# Side-chain preferences at a nanobody interface with AlpA

The target is the prophage CP4-57 regulatory protein AlpA from Hyphomicrobiales, or possibly one domain of it. Its binding site combines a loop and neighboring helices, where hydrophobic side chains lie among charged ones. All structures and binding effects described here are inferred by computation, not observed in experiments.

Target sequence: MTKTTTRPQDSLIENPIFLTRQDLRDLGIRVSASTLIRWQNAGRFPKAVRLGGCSLAWPRDEVMQWCEDRIEEAQHFKYADF

The starting binder is a 126-residue nanobody: QVQLQESGGGLVAAGGSLRLSCAASGNTSSVMVMGWYRQAPGKERELVASIMTLGKTKYADSVKGRFTISRDNAKNTVYLAMASLKPEDTAVYYCAAAALRVDDYSDDKPTITTYWGQGTQVTVSS

Backbone model:
Amino acid sequence: MTKTTTRPQDSLIENPIFLTRQDLRDLGIRVSASTLIRWQNAGRFPKAVRLGGCSLAWPRDEVMQWCEDRIEEAQHFKYADF
Amino acid sequence: QVQLQESGGGLVAAGGSLRLSCAASGNTSSVMVMGWYRQAPGKERELVASIMTLGKTKYADSVKGRFTISRDNAKNTVYLAMASLKPEDTAVYYCAAAALRVDDYSDDKPTITTYWGQGTQVTVSS
Repeated sequence: MTKTTTRPQDSLIENPIFLTRQDLRDLGIRVSASTLIRWQNAGRFPKAVRLGGCSLAWPRDEVMQWCEDRIEEAQHFKYADF
Repeated sequence: QVQLQESGGGLVAAGGSLRLSCAASGNTSSVMVMGWYRQAPGKERELVASIMTLGKTKYADSVKGRFTISRDNAKNTVYLAMASLKPEDTAVYYCAAAALRVDDYSDDKPTITTYWGQGTQVTVSS
């Protein structure tokens, strides 16, 4: 959807640019903080950024892309095989 | 978990249009992709169209240019707008949703749970 302008909708407000640790858990990413650090250091999960110099947050689009990649890798033949 | 309720199927003449709807309810936060599969008599179920949470779509070659999948995130509902319908589109159409879960115990191998609707019949008469 790219025609002229974004409608005044809830999408930008309801879809934050960054996710909290709790947001990751709500998405189904229920790993410990030490696991997240290990994955990030190994290049296997998006790296957190520091918002306002204090709180760690994960870029939403990178996290969602990570999830989609996992779905694609796991589900290709499973959907076909039903 | 997740329940899927389909609607909008029916009988339509060739060249006509239909719009399928699938509303998801329950614990939908971890649903990452929703879509439509179809199964015609004597054939295997095949993917028709899917839409990821970020909006990326995928279509079977046989429906490109004729079908459009869209999503209303506020309603947890996906739609399949079907135009220029052909008799070969006759099938039971199933809504599907895939939810992701990753735990420490999973060793970074996610569990993907797929939920299915009951199916809705689409019949295109020639």

Numbering is sequential along each chain and follows no antibody scheme. The nanobody's CDR1 lies against target Leu27 and the helix bearing Met64, Cys67 and Ile71, while CDR2 meets that helix at Met64, Glu68 and Glu72. CDR3 runs along the target's Gly28–Ser32 loop and reaches Trp39 and Trp66. Each variant carries two binder substitutions and is compared with the parent sequence, the best design up to that point.

## The three binding loops

The first variant changes Leu100 to Tyr and Thr114 to Leu in CDR3. Leu100 rests on target Cys67 and Ile71, whereas Thr114 has no persistent partner. Computationally, the variant binds less well than the parent sequence. Tyr100 adds target Trp66 and Arg70, and Leu114 reaches target Phe77 and Lys78, but binder Met32 loses target Cys67. The larger ring may crowd its neighbor.

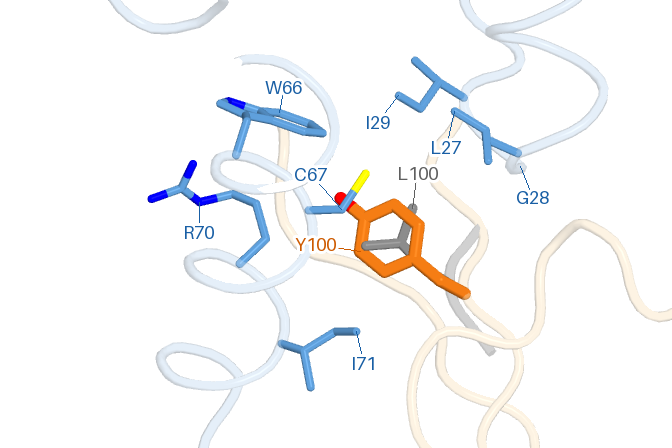
Binder Leu100 (old side chain, gray) to Tyr (new, orange), with target residues in blue, including Trp66, Cys67, Arg70 and Ile71. Each close-up shows one of several predicted models, with close polar atoms joined by dashes; the text counts only contacts that most of the models share.

Next, Ser30 to Trp in CDR1 accompanies Thr53 to Ser in CDR2. The original residues contact target Leu27 and Met64, respectively. With these substitutions in place, the target is predicted to be engaged less well. Trp30 keeps target Leu27, reaches Arg30 and hydrogen-bonds to the Asp26 backbone, while Ser53 only grazes target Met64 and Glu68. Losing threonine's methyl group may cost more than the indole supplies.

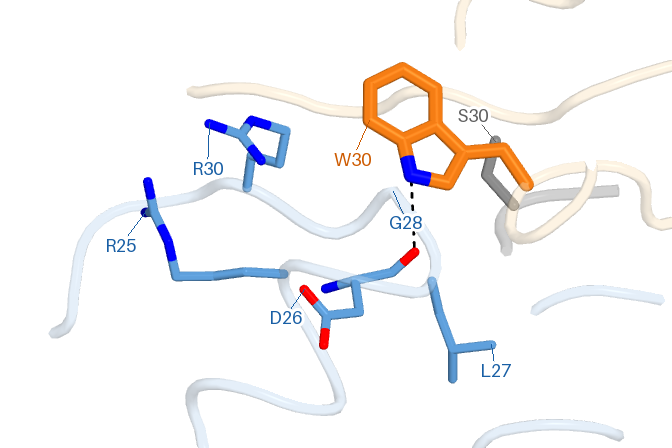
Binder Ser30 to Trp, with target Asp26, Leu27 and Arg30.

Met32 to His is paired with Val102 to Ile. In CDR1, Met32 lies among target Leu27, Met64, Cys67 and Ile71. In CDR3, Val102 touches target Trp39 and Trp66 and makes backbone hydrogen bonds with Gly28 and Arg30. The predicted effect is to strengthen binding, and this variant becomes the parent sequence. Both positions keep their partners, while His32 adds a hydrogen bond to the target's Leu27 backbone and Ile102 adds target Val31. A polar anchor and a slightly fuller hydrophobic fit could each contribute.

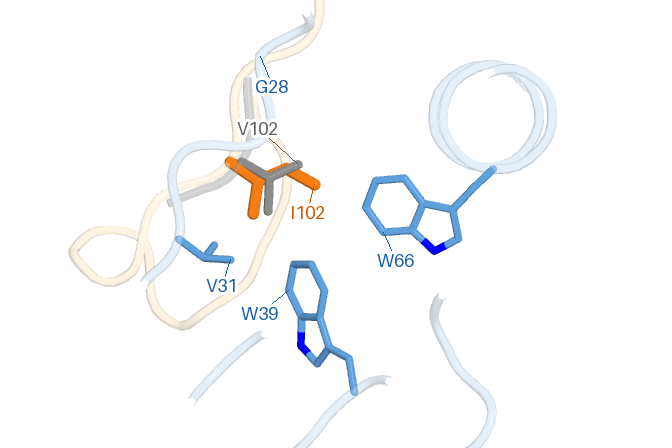
Binder Val102 to Ile, with target Gly28, Val31, Trp39 and Trp66.

Lys58 to Arg and Ile112 to Val are conservative substitutions. CDR2's Lys58 forms a salt bridge with target Glu72, and CDR3's Ile112 covers target Ile71 and Ala74. The resulting binder is computed to be comparable to the parent sequence, which is retained. All these contacts survive, suggesting that charge and hydrophobic character matter more here than exact size.

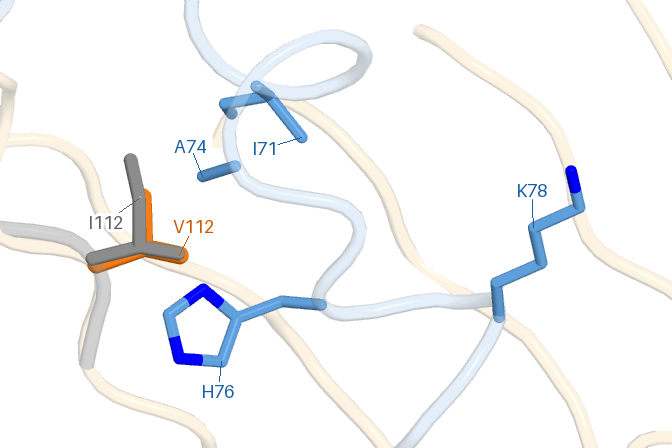
Binder Ile112 to Val, with target Ile71 and Ala74.

The following variant returns His32 to Met and changes Ile102 to Phe, altering the residues that meet target Leu27 and the tryptophan pair. Were it adopted, the target would be expected to be held about as tightly, so the parent sequence stays. Met32 lacks the hydrogen bond to target Leu27. Phe102 keeps its backbone bonds and target Trp66, but trades Val31 and Trp39 for Ile29 and Arg70. The ring's new packing may offset the losses.

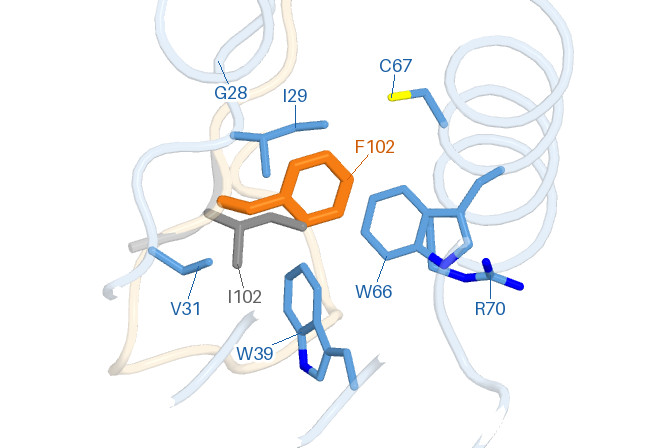
Binder Ile102 to Phe, with target Ile29, Val31, Trp39, Trp66 and Arg70.

## CDR2 and the acidic face of the helix

Leu54 to Phe comes with Ala96 to Gln. Leu54 lies against target Met64, Gln65 and Glu68, and its backbone hydrogen-bonds to Glu68; Ala96, at the base of CDR3, makes no lasting contact. The modelled interface is plausibly less stable afterward. The binder shifts, leaving Phe54 on target Asp61 and Met64 without the Glu68 bond, while Gln96 finds no partner. The displacement may explain the decline, though either substitution could cause it.

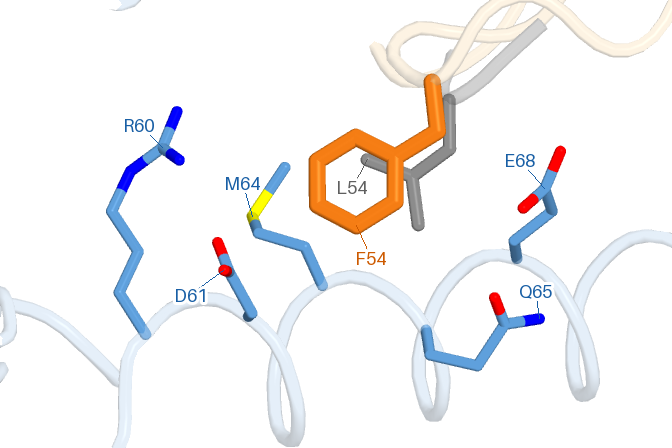
Binder Leu54 to Phe, with target Asp61, Met64, Gln65 and Glu68.

Thr53 to Arg is combined with Asp104 to Leu. Thr53 touches target Met64 and bonds to Glu68 through its backbone. In CDR3, Asp104 sits against target Val31 and Ser32 and hydrogen-bonds to Ser32 and Thr35. In the calculations, this variant binds far less well than the parent sequence. Arg53 preserves the old contacts, but Leu104 loses the polar network and merely brushes target Arg30. A hydrophobic side chain may suit this polar spot poorly, although the bulky arginine could also be responsible.

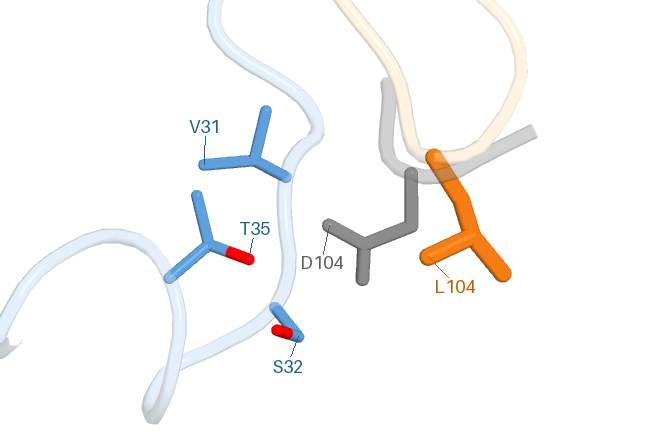
Binder Asp104 to Leu, with target Val31, Ser32 and Thr35.

Ser29 to Ala in CDR1 is tested with Leu54 to Tyr. Ser29 touches target Asp26 and hydrogen-bonds to its backbone, while Leu54 spans target Met64, Gln65 and Glu68. With both in place, predicted engagement matches that of the parent sequence, which remains. Ala29 keeps the contact but not the bond. Tyr54 retains the backbone bond to target Glu68, rests on Asp61 and Met64, and hydrogen-bonds to Arg60 and Asp61. Its hydroxyl, absent from phenylalanine, may help a ring settle beside these charges.

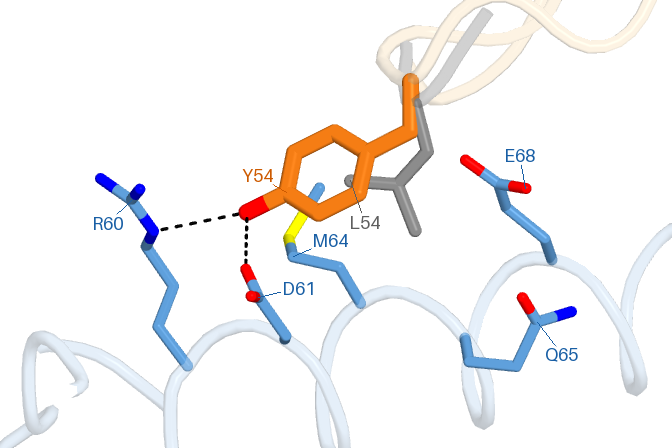
Binder Leu54 to Tyr, with target Arg60, Asp61, Met64 and Glu68.

## CDR1 and its neighbors around the target loop

Ser30 to Asn and His32 to Ile both alter residues that contact target Leu27. Their computed effect is to leave binding much as it was, and neither is kept. Asn30 stays on target Leu27, whereas Ile32 gives up Leu27 and Met64 and lies on Cys67, Glu68 and Ile71. The histidine's hydrogen bond thus appears dispensable in this combination.

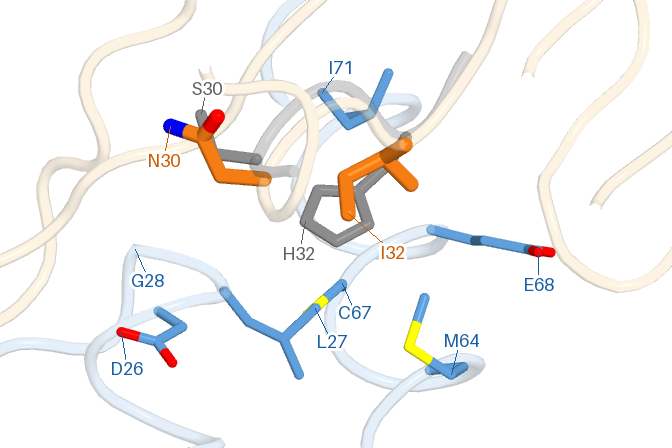
Binder His32 to Ile and Ser30 to Asn, with target Leu27, Met64, Cys67, Glu68 and Ile71.

Met34 to Ile accompanies Arg101 to Lys. CDR1's Met34 has no regular partner, while CDR3's Arg101 lies against target Arg30 despite their like charges. This binder is predicted to be on a par with the parent sequence and does not replace it. Ile34 grazes target Phe77, and Lys101 leaves target Arg30, only skimming Gly28. Reduced repulsion may balance the lost packing.

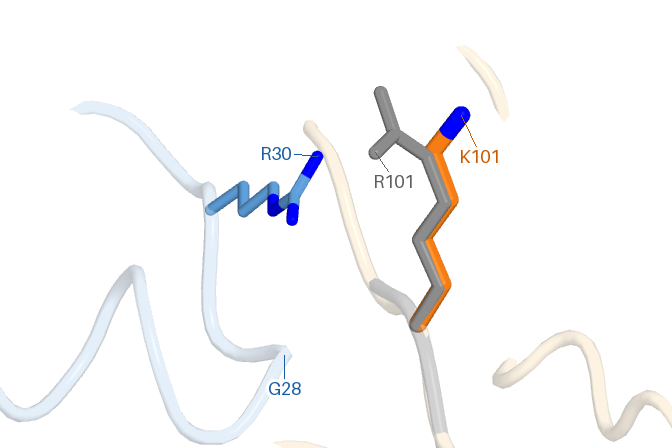
Binder Arg101 to Lys, with target Gly28 and Arg30.

His32 to Phe is joined by Met52 to Leu. His32 bridges target Leu27 and the helix, and CDR2's Met52 rests on target Glu68. Should these be adopted, the model indicates a weaker hold on the target. Both residues keep their packing partners, but the hydrogen bond from position 32 disappears, as do the bonds from binder Ser29 to target Asp26 and binder Lys58 to target Glu72. Framework Tyr37 gains hydrogen bonds to the target's tail. Since Met and Ile are tolerated at 32 in other variants, the wider polar losses seem a likelier cause than that position's bond alone.

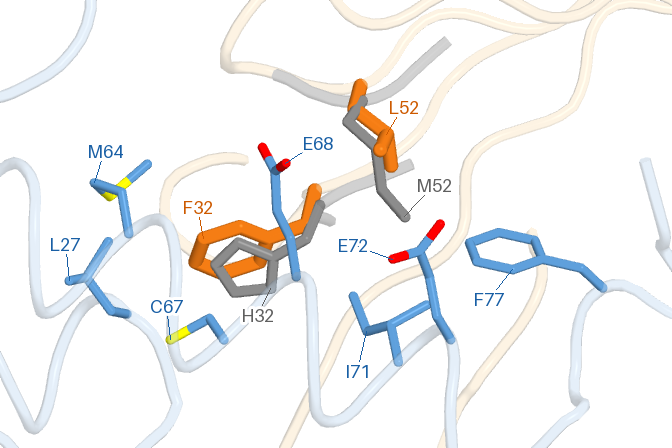
Binder His32 to Phe and Met52 to Leu, with target Leu27, Met64, Cys67, Glu68, Ile71 and Glu72.

## The periphery and the central helix

Met34 to Trp and Thr114 to Gln concern the margins: Met34 is free of steady contacts, and Thr114 scarcely reaches target Lys78. The predicted interface is plausibly as stable as before, so the parent sequence stands. Trp34 gains no partner, while Gln114 hydrogen-bonds to the target's Lys78 backbone. Such a peripheral bond may gain little over bonding to water.

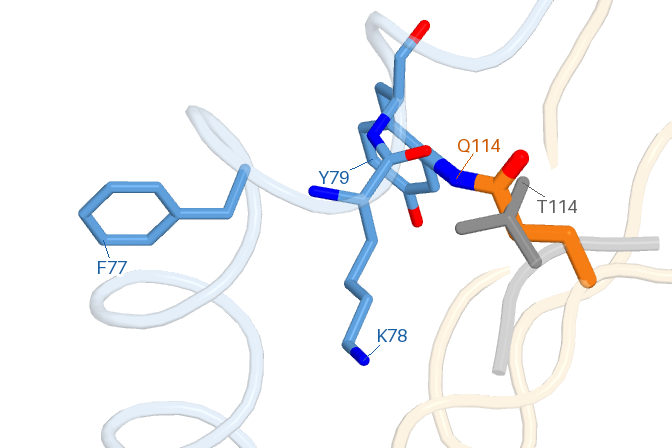
Binder Thr114 to Gln, with target Phe77, Lys78 and Tyr79.

Leu54 to Ile is paired with a return of Ile102 to Val. Leu54 contacts the target helix from Met64 to Glu68, and Ile102 touches target Val31, Trp39 and Trp66. Computationally, the variant compares unfavorably with the parent sequence. Ile54 keeps only target Met64, losing the Glu68 bond, while Val102 has the same partners as isoleucine. Reduced contact at 54 or a looser fit at 102 could account for this.

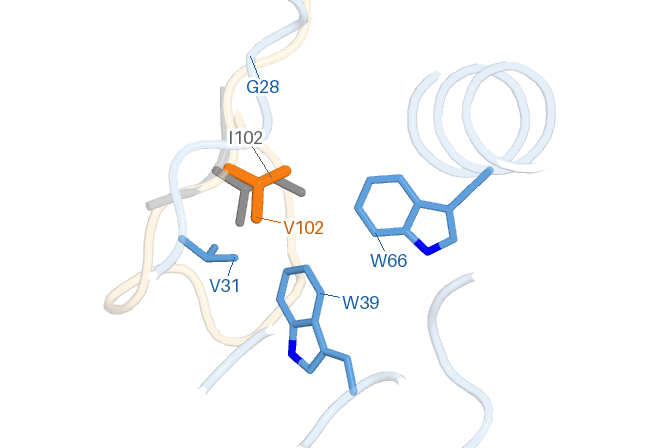
Binder Ile102 to Val, with target Gly28, Val31, Trp39 and Trp66.

Ser30 to Thr comes with Ser50 to Arg. Ser30 touches target Leu27, and CDR2's Ser50 has no consistent contact. With this pair, the target is expected to be engaged equally well, and the parent sequence is unchanged. Thr30 stays on target Leu27. Arg50 forms a salt bridge with target Glu72 as binder Lys58 loses its own, apparently exchanging one interaction for another.

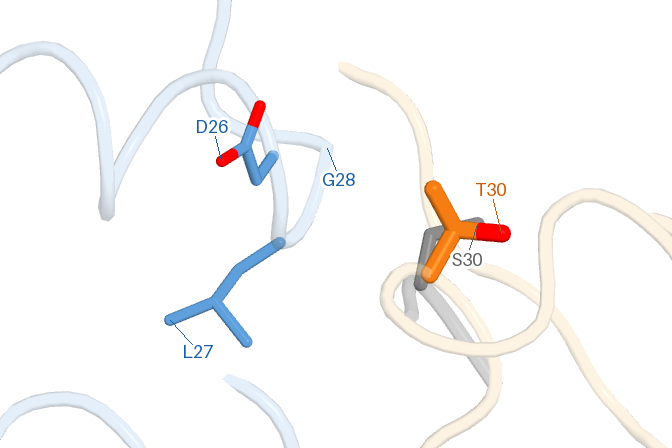
Binder Ser30 to Thr, with target Asp26, Leu27 and Gly28.

Leu54 to Thr is combined with Ala98 to Tyr. Leu54 meets target Met64, Gln65 and Glu68, while CDR3's Ala98 lies just within reach of target Ile71. The pair leaves predicted binding about where it was and is not carried forward. Thr54 retains only target Met64, but Tyr98 settles onto target Ile71, possibly compensating. Because Ile54 loses the same contacts, those losses alone cannot explain the earlier decline.

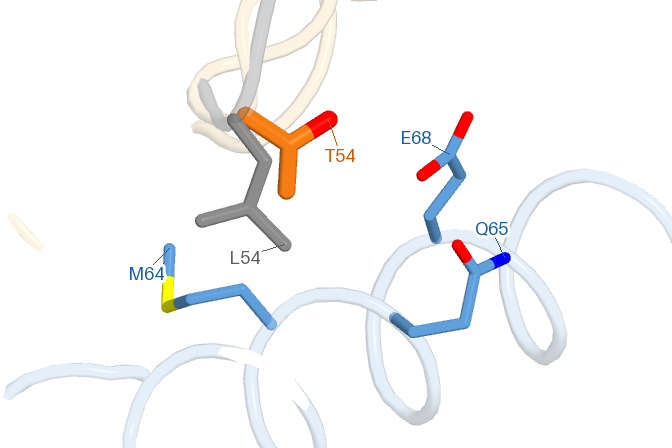
Binder Leu54 to Thr, with the old binder laid onto the new pose beside target Met64, Gln65 and Glu68.

Another variant changes Ala96 to Phe and Asp104 to Thr. Ala96 is out of contact, whereas Asp104 hydrogen-bonds to target Ser32 and Thr35. The binder is modelled as comparable to the parent sequence, which is kept. Neither new residue holds a steady contact, but binder Asp108 now touches target Val31 and hydrogen-bonds to Thr35. This second aspartate may stand in for the first, so the missing Asp104 bonds need not by themselves explain the Leu104 variant's large decline.

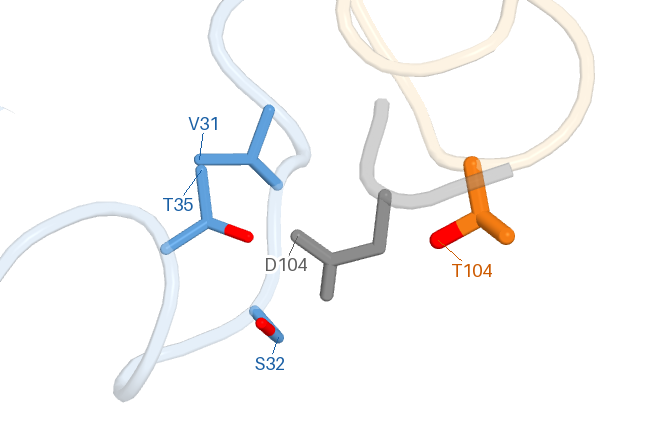
Binder Asp104 to Thr, with target Val31, Ser32 and Thr35.

Ser29 to Ala is also tested with Met52 to Phe. Ser29 hydrogen-bonds to the target's Asp26 backbone, and Met52 lies on target Glu68. With these adopted, the target is predicted to be held more tightly, and the variant becomes the parent sequence. Ala29 still touches target Asp26, while Phe52 spans target Glu68 and Glu72, perhaps covering their aliphatic portions. Ala29 brings no net gain alongside Tyr54, which points toward Phe52 without isolating it. Met52 also reaches Glu72 in several variants that do not improve, so the ring's shape may matter more than the extra contact.

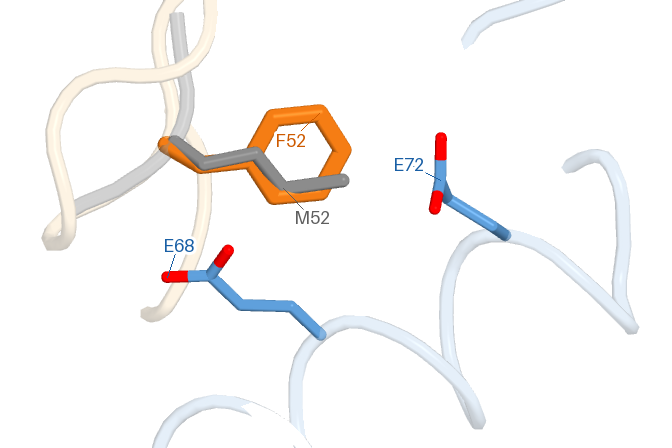
Binder Met52 to Phe, with target Glu68 and Glu72.

## What the target asks of a binder

The best design overall carries Ser29 to Ala, Met32 to His, Met52 to Phe and Val102 to Ile. Its interface is modelled with confidence, and it is predicted to bind far better than the starting nanobody.

Its sequence is: QVQLQESGGGLVAAGGSLRLSCAASGNTASVHVMGWYRQAPGKERELVASIFTLGKTKYADSVKGRFTISRDNAKNTVYLAMASLKPEDTAVYYCAAAALRIDDYSDDKPTITTYWGQGTQVTVSS

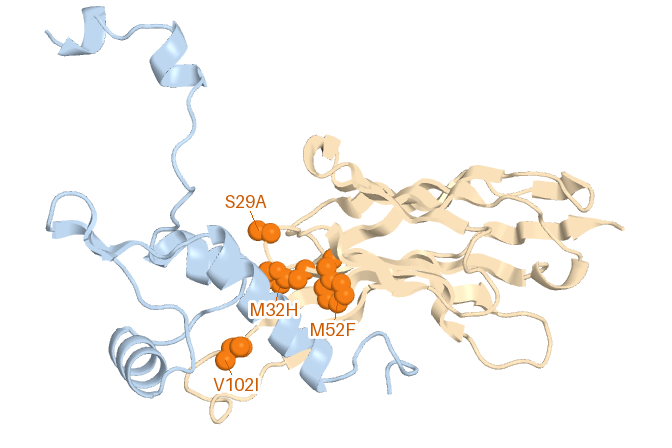
The whole final complex, with the target in pale blue, the binder in pale orange and the side chains that differ from the start as orange spheres.

The predictions favor a binder that grips both the target's loop and its Met64–Ala74 helix, although paired substitutions leave individual contributions uncertain. On the loop side, binder position 102 bonds through its backbone to target Gly28 and Arg30 and suits a hydrophobic side chain, preferably Ile, against Trp39 and Trp66. An aspartate at 104, or possibly 108, serves the polar patch around target Thr35. Position 32 links target Leu27 to the helix, with His favored, and small residues suffice at 29 and 30.

Along the helix, the predictions favor binder Phe52 over the target's glutamates, Thr53 and Leu54 against target Met64, and a positive charge near target Glu72, supplied in the best design by Lys56 and Lys58. Aliphatic residues at binder positions 100 and 112 cover target Ile71.

The combinations to avoid are above all Arg53 with Leu104, and also Tyr100 with Leu114, Trp30 with Ser53, Phe54 with Gln96, Phe32 with Leu52, and Ile54 with Val102. Added bulk or peripheral contacts do not reliably raise predicted affinity, which fares best when modest substitutions preserve the existing hydrophobic packing and backbone pairing.